The target is anthocyanin 5-aromatic acyltransferase from the NPAAA clade, possibly just one domain of it.

Target sequence: MASSSNIKIHEHIKVVPPSSNQTTSISLTFFDIFWLRFHPIEYILFYTLPNSQSDTSFFFQTIVPNLKSSLSLTLQHFLPLAGNIVWDFESQNPKIQYTPNDGVSLLIAESDLDFNHVIENSPKEAYLSRSFIPHLKSTNSFASIISLQITLFPKRGFSIGISTHHAVLDGKSVGIN

Starting minibinder, 63 residues: LLAVEIMFQRTPDGDWIIIWKNPKGKYIFLVKDEKIYHIKPNGELVEVARIEGDEVIEIKKVD

All the structures and effects described here come from computational prediction, and none has been measured.

The first variant changes the binder's Leu2 to Gly and Glu58 to Tyr, and the predicted hold on the target loosens sharply. In the starting design, Leu2 lies against target Leu45 and Tyr47, while Glu58 hydrogen-bonds to target Ser122 and leans on Lys124. The variant cannot be placed reliably on the target, so there are no new contacts to compare. Glycine removes a hydrophobic side chain and tends to destabilize strands, and tyrosine may not reproduce the glutamate's hydrogen bond, so either could be responsible. Both are dropped.

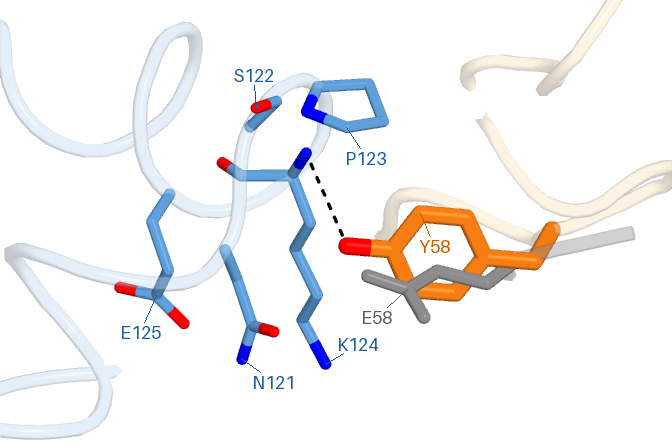
Binder Glu58 to Tyr near target Ser122, Pro123 and Lys124, with the old side chain in gray, the new one in orange and target residues in blue. In every panel, a dashed line is a polar contact in that particular model; the text follows the consensus of the predictions, so the two can differ.

Carrying Leu1 to Ile and Tyr27 to Gln, the modelled complex appears about as stable as the starting one. Binder residue 1 keeps its backbone hydrogen bonds to target Thr48, and Gln27 meets target Asn121 as the tyrosine did. A few contacts come and go elsewhere with no apparent net effect, and the starting design remains the best so far.

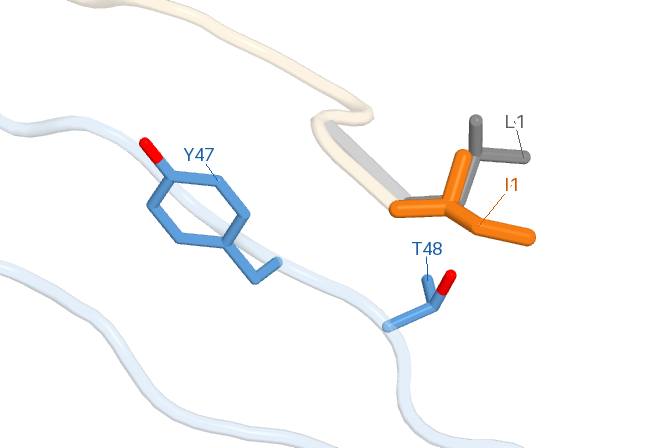
Binder Leu1 to Ile beside target Tyr47 and Thr48.

On this prediction, Met7 to Ile together with Phe8 to Tyr would make binding stronger. Both sit in the binder's first strand. Ile7 stays against target Tyr43 but gives up the methionine's contact with Ile41. Tyr8 keeps the backbone pairing with target Glu42 and the ring's contacts with Glu42, Ile44, Arg130 and Ile133, and it adds a hydrogen bond to the backbone of target Ala126. The hydroxyl is a plausible source of the gain, though this variant cannot separate the two mutations. Both are carried forward.

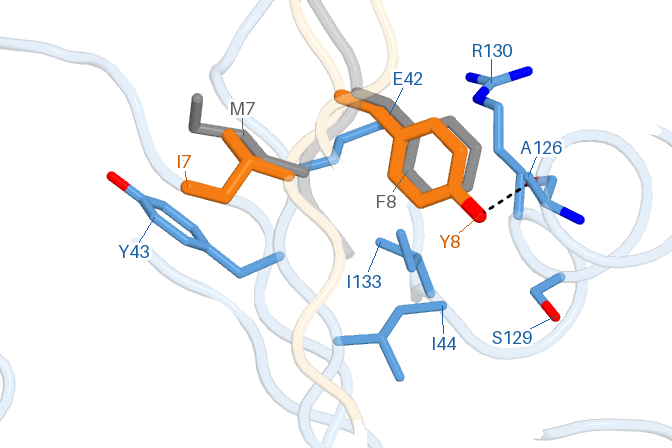
Binder Phe8 to Tyr and Met7 to Ile, with target Glu42, Tyr43, Ala126 and Arg130.

With Ile6 to Met and Phe29 to Thr, the binder's computed grip becomes much looser. Met6 retains the backbone bond to target Ile44 and the contact with Phe46, and also reaches Ala126. In the third strand, Phe29 covered target Pro123 and Ala126, whereas Thr29 reaches only Pro123. Losing a broad aromatic face may be costly, as may putting a flexible methionine in place of a strand-favoring isoleucine. Neither is kept.

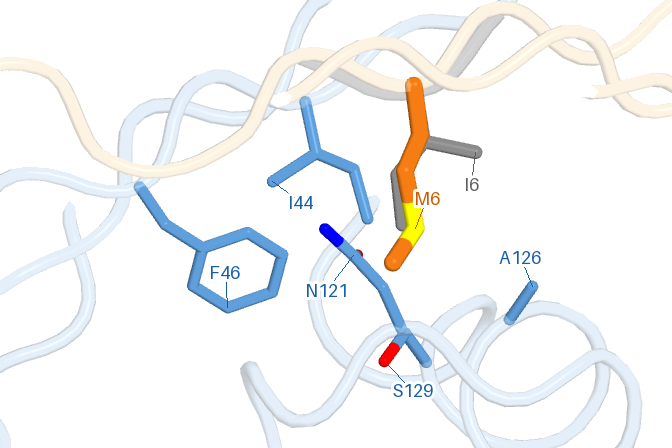
Binder Ile6 to Met among target Ile44, Phe46 and Ala126.

With Val4 to Ile and Ile6 to Val, the predicted complex appears less stable than that of the best design so far. Binder residue 4 still touches target Phe46 and Ile119, residue 6 still touches Phe46, and both keep their backbone hydrogen bonds. The pair only shifts one carbon's worth of bulk along the first strand, and the contacts do not explain the loss. The variant is set aside.

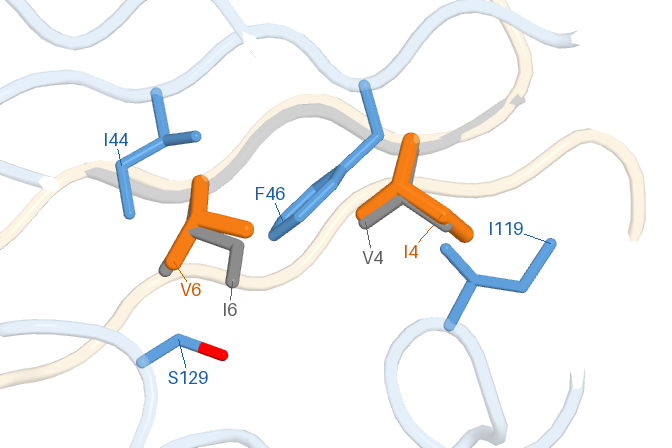
Binder Val4 to Ile and Ile6 to Val, with target Ile44, Phe46 and Ile119.

Phe29 to Glu plus Ile51 to Phe would, by prediction, make binding far weaker. Glu29 keeps target Pro123 but loses Ala126, and the binder's Ile18 and Trp20 lose touch with that alanine too. Phe51 meets target Tyr127, as the isoleucine did. A carboxylate is probably a poor partner for a nonpolar proline and alanine patch, although the bulkier ring at 51 could also contribute. Both are discarded.

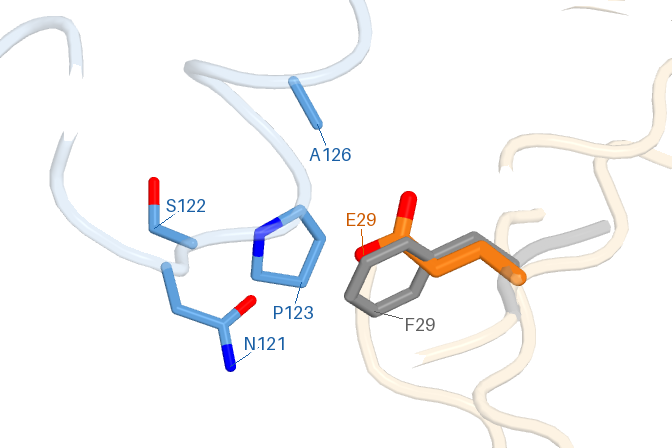
Binder Phe29 to Glu near target Asn121, Pro123 and Ala126.

With Ala49 to Ser alone, the expected hold on the target is essentially unchanged. The alanine, in the binder's fifth strand, rests on target Pro123, while the serine only grazes Pro123 and Lys124. Binder Glu58 also loses its hydrogen bond to target Ser122. A small polar residue seems tolerable here but brings no advantage, so Ala49 stays.

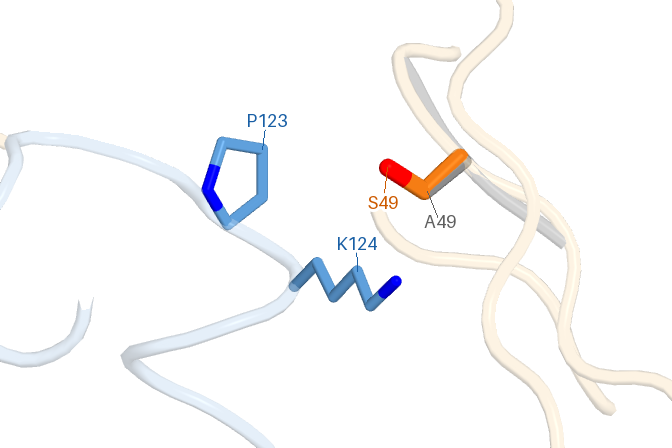
Binder Ala49 to Ser beside target Pro123 and Lys124.

Carrying Leu1 to Met, the computed complex appears more stable than that of the best design so far. This is the only mutation, so the gain belongs to it, but the contacts offer no reason: leucine and methionine make the same backbone hydrogen bonds to target Thr48. Met1 is carried forward.

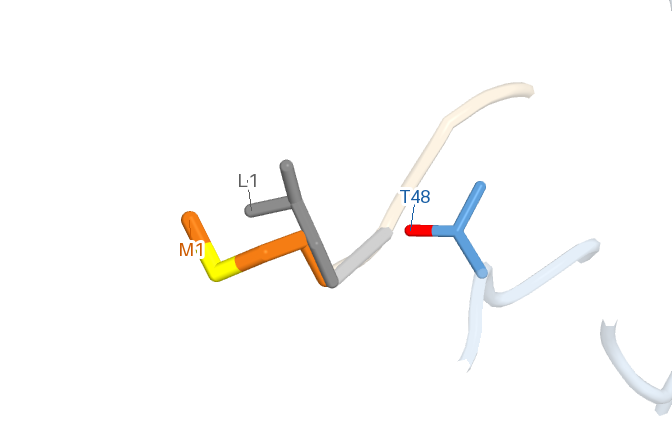
Binder Leu1 to Met next to target Thr48.

The prediction for Ile19 to Glu with Val62 to Leu is stronger binding. Binder position 19, in the second strand, has no lasting contact with the target before or after. Near the binder's C terminus, Val62 touched only target Pro123, and the longer leucine reaches Asn121 as well. That extra reach may help, or the glutamate may act indirectly through the binder's own fold. Both join the best design so far.

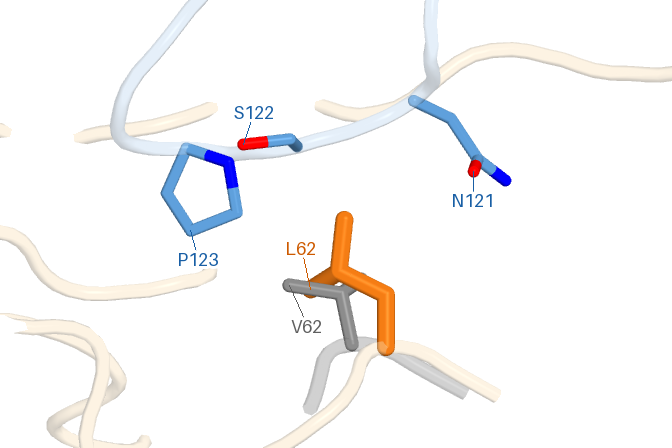
Binder Val62 to Leu with target Asn121, Ser122 and Pro123.

With Met1 to Gly and Leu62 to Glu, the modelled hold stays about the same. Gly1 still bonds to target Thr48 through its backbone, while Glu62 loses the leucine's contacts with target Asn121 and Pro123. Given the earlier gains involving these positions, this is a caution against treating either side chain as an essential anchor. Met1 and Leu62 are retained.

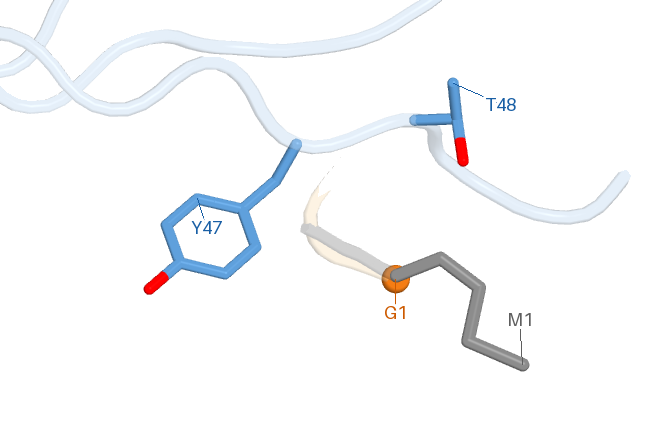
Binder Met1 to Gly beside target Tyr47 and Thr48.

Carrying Tyr8 to Asp, the predicted complex appears far less stable. In the best design so far, the tyrosine lies against target Glu42, Arg130 and Ile133 and hydrogen-bonds to the backbones of both Ala126 and Arg130. Aspartate keeps the strand pairing and forms a salt bridge with target Arg130, but it loses the ring's contacts and both of those hydrogen bonds, and it puts a negative charge beside target Glu42. The salt bridge evidently cannot pay for all that, and Tyr8 stays.

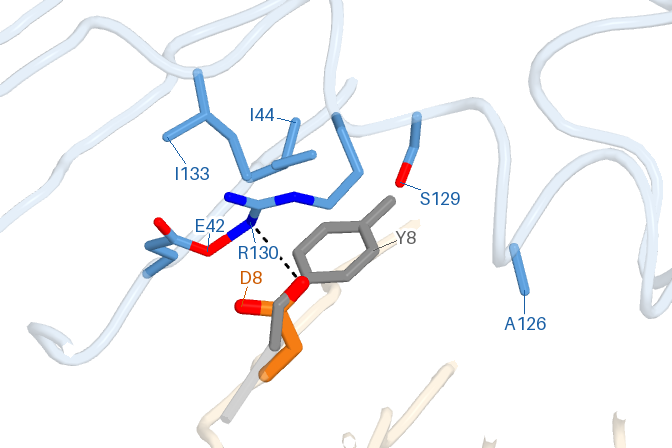
Binder Tyr8 to Asp among target Glu42, Ala126, Arg130 and Ile133.

On this prediction, Leu2 to Ile and Pro41 to Lys would make binding no different. Ile2 covers target Leu45 and Tyr47 just as leucine does, suggesting that either branched hydrophobic residue suits this patch. Binder position 41 is in a loop and makes no consistent contact with the target as proline or lysine. Neither mutation is adopted.

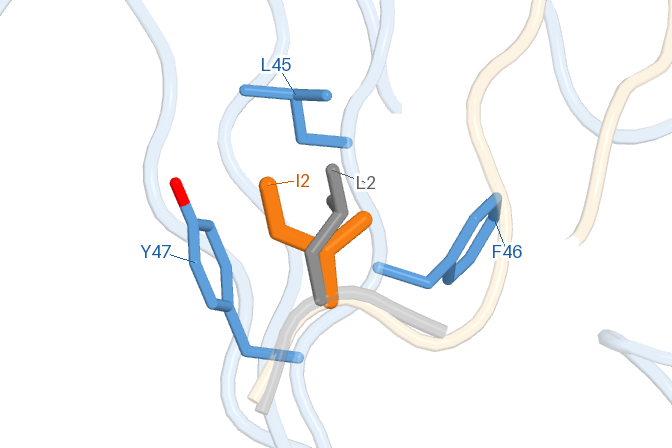
Binder Leu2 to Ile with target Leu45, Phe46 and Tyr47.

When Leu2 to Ile is paired with Ile51 to Leu, the computed hold is again about unchanged. Ile2 keeps target Leu45 and Tyr47, and Leu51 takes over the contact with target Tyr127. Binder Arg10 gains a hydrogen bond to target His39 without any evident benefit. Both swaps preserve size and hydrophobicity, which probably explains the tolerance, and the best design so far stands.

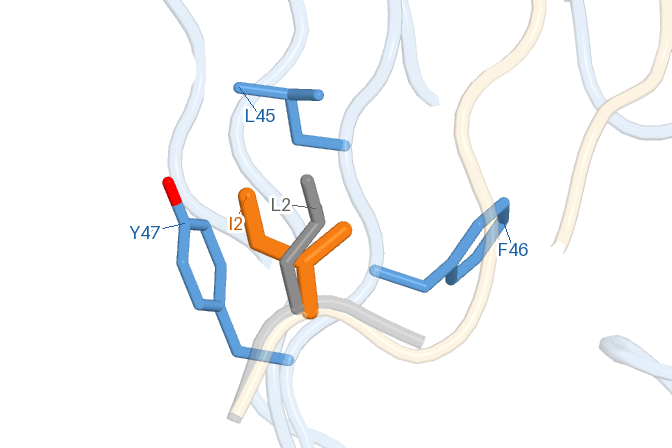
Binder Leu2 to Ile in this variant, beside target Leu45, Phe46 and Tyr47.

With Tyr8 to Asn and Trp20 to Leu, the modelled complex looks much less stable than that of the best design so far. Asn8 retains only the backbone bond to target Glu42. In the second strand, Trp20 lay against target Glu120 and Asn121, whereas Leu20 merely brushes Val118, Asn121 and Ala126. Two large aromatic surfaces disappear at once. The result echoes the aspartate at position 8, so the leucine's share of the cost is unknown. Both are dropped.

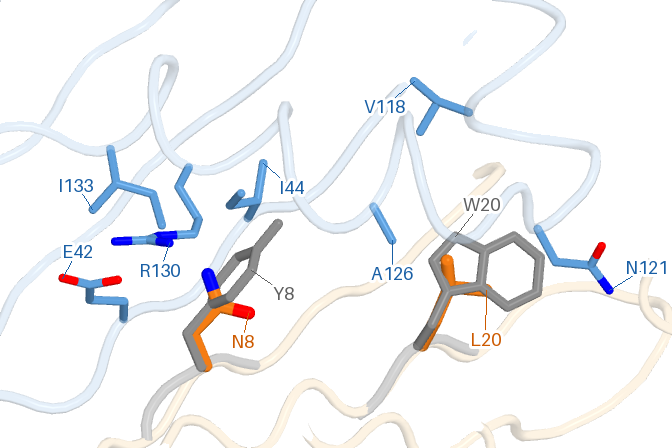
Binder Tyr8 to Asn and Trp20 to Leu, with target Glu42, Asn121, Ala126 and Arg130.

With Phe29 to Tyr and Val56 to Ile, the predicted hold is about unchanged. Tyr29 still covers target Pro123 and Ala126 and adds a hydrogen bond to Asn121, while Ile56, in the binder's sixth strand, keeps target Lys124, Tyr127 and Leu128. Binder Leu62 loses its contact with target Pro123. Keeping the ring at 29 seems sufficient, and neither mutation is adopted.

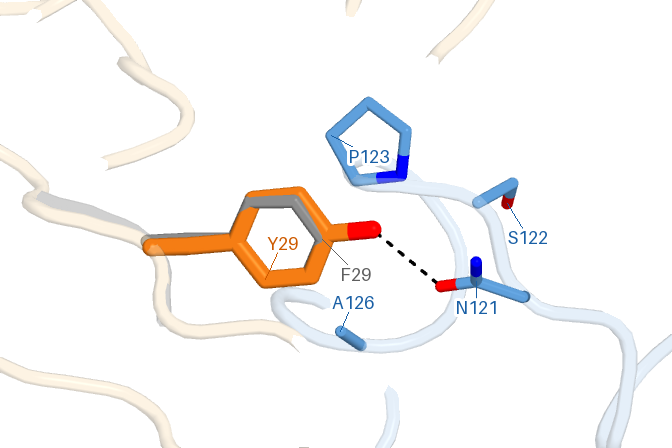
Binder Phe29 to Tyr with target Asn121, Pro123 and Ala126.

Tyr8 to Phe and Trp20 to Phe are predicted to make binding weaker. Phe8 sits among target Glu42, Ala126, Arg130 and Ile133 but has no hydroxyl to bond with the helix backbone. Phe20 keeps target Asn121 and trades Glu120 for Ile119. The loss is smaller than with asparagine and leucine, which suggests that aromatic rings preserve part of what these positions supply. Neither mutation is kept.

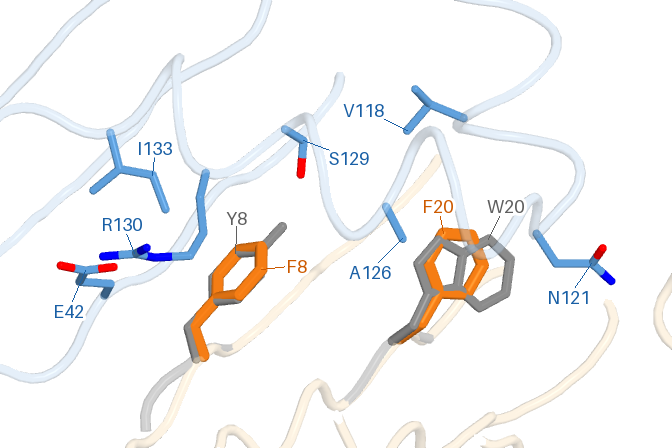
Binder Tyr8 to Phe and Trp20 to Phe, with target Glu42, Asn121, Ala126 and Arg130.

With Ala3 to Leu and Ile36 to Val, the computed complex appears less stable than that of the best design so far. Leu3 keeps the backbone bond to target Phe46 and adds contacts with Thr48 and Phe115. In the fourth strand, however, Ile36 spanned target Pro123 and Tyr127, and the shorter valine hardly reaches Pro123. Binder Met1 also loses a hydrogen bond to target Thr48, and Tyr8 its bond to target Arg130. Thinner coverage of the helix or crowding along the strand could outweigh the added contacts, and both mutations are discarded.

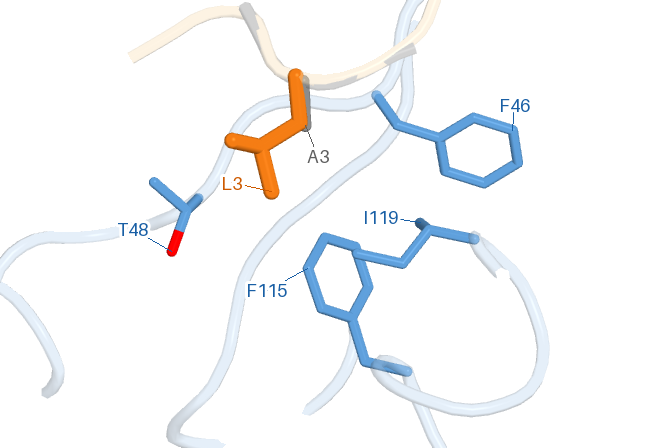
Binder Ala3 to Leu near target Phe46, Thr48 and Phe115.

On this prediction, Tyr8 to Phe with Ile51 to Leu would make binding weaker. Leu51 still meets target Tyr127. Phe8 is surrounded by target Glu42, Ala126, Ser129, Arg130 and Ile133, but the hydrogen bonds to the Ala126 and Arg130 backbones are gone. Since Ile51 to Leu was tolerated in an earlier pair, the missing hydroxyl is the likelier cause. The variant is not kept.

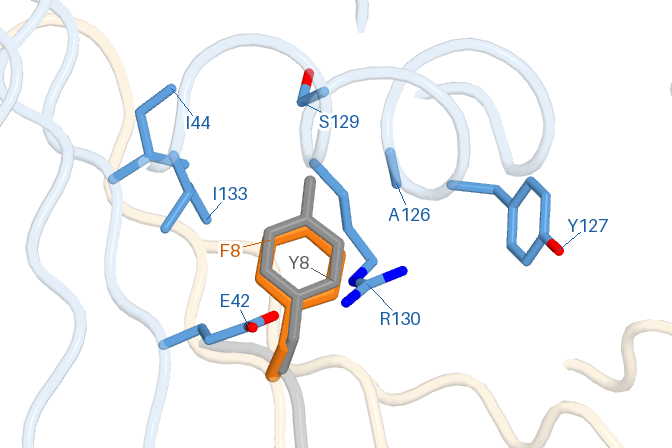
Binder Tyr8 to Phe among target Glu42, Ala126, Arg130 and Ile133.

The best design overall carries Leu1 to Met, Met7 to Ile, Phe8 to Tyr, Ile19 to Glu and Val62 to Leu. It is predicted to bind far better than the start, with a confidently modelled interface.

Final sequence: MLAVEIIYQRTPDGDWIIEWKNPKGKYIFLVKDEKIYHIKPNGELVEVARIEGDEVIEIKKLD

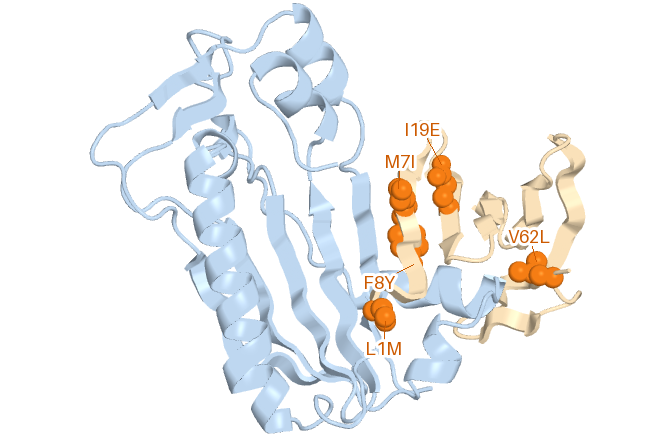
The whole final complex, with the target in pale blue, the binder in pale orange and the side chains that differ from the start as orange spheres.

The predictions favor a binder whose first strand pairs with the target backbone at Glu42, Ile44, Phe46 and Thr48, while the rest of its sheet covers the target helix around Pro123, Ala126 and Tyr127. The clearest preference is for tyrosine at binder position 8, where the ring fits between target strand and helix and the hydroxyl bonds to the helix backbone. Along the same strand, they favor Met at 1, Leu or Ile at 2, and Val at 4 with Ile at 6. Over the helix, the favored designs have Trp at binder position 20, Phe or Tyr at 29, and branched hydrophobic residues at 36, 51 and 56, though that evidence comes from paired mutations.

The predictions argue against small polar or acidic residues at binder position 8 and, less certainly, at 29, and against combining glycine at 2 with tyrosine at 58. An added salt bridge or hydrogen bond is no guarantee of a predicted gain, least of all when it costs an aromatic ring.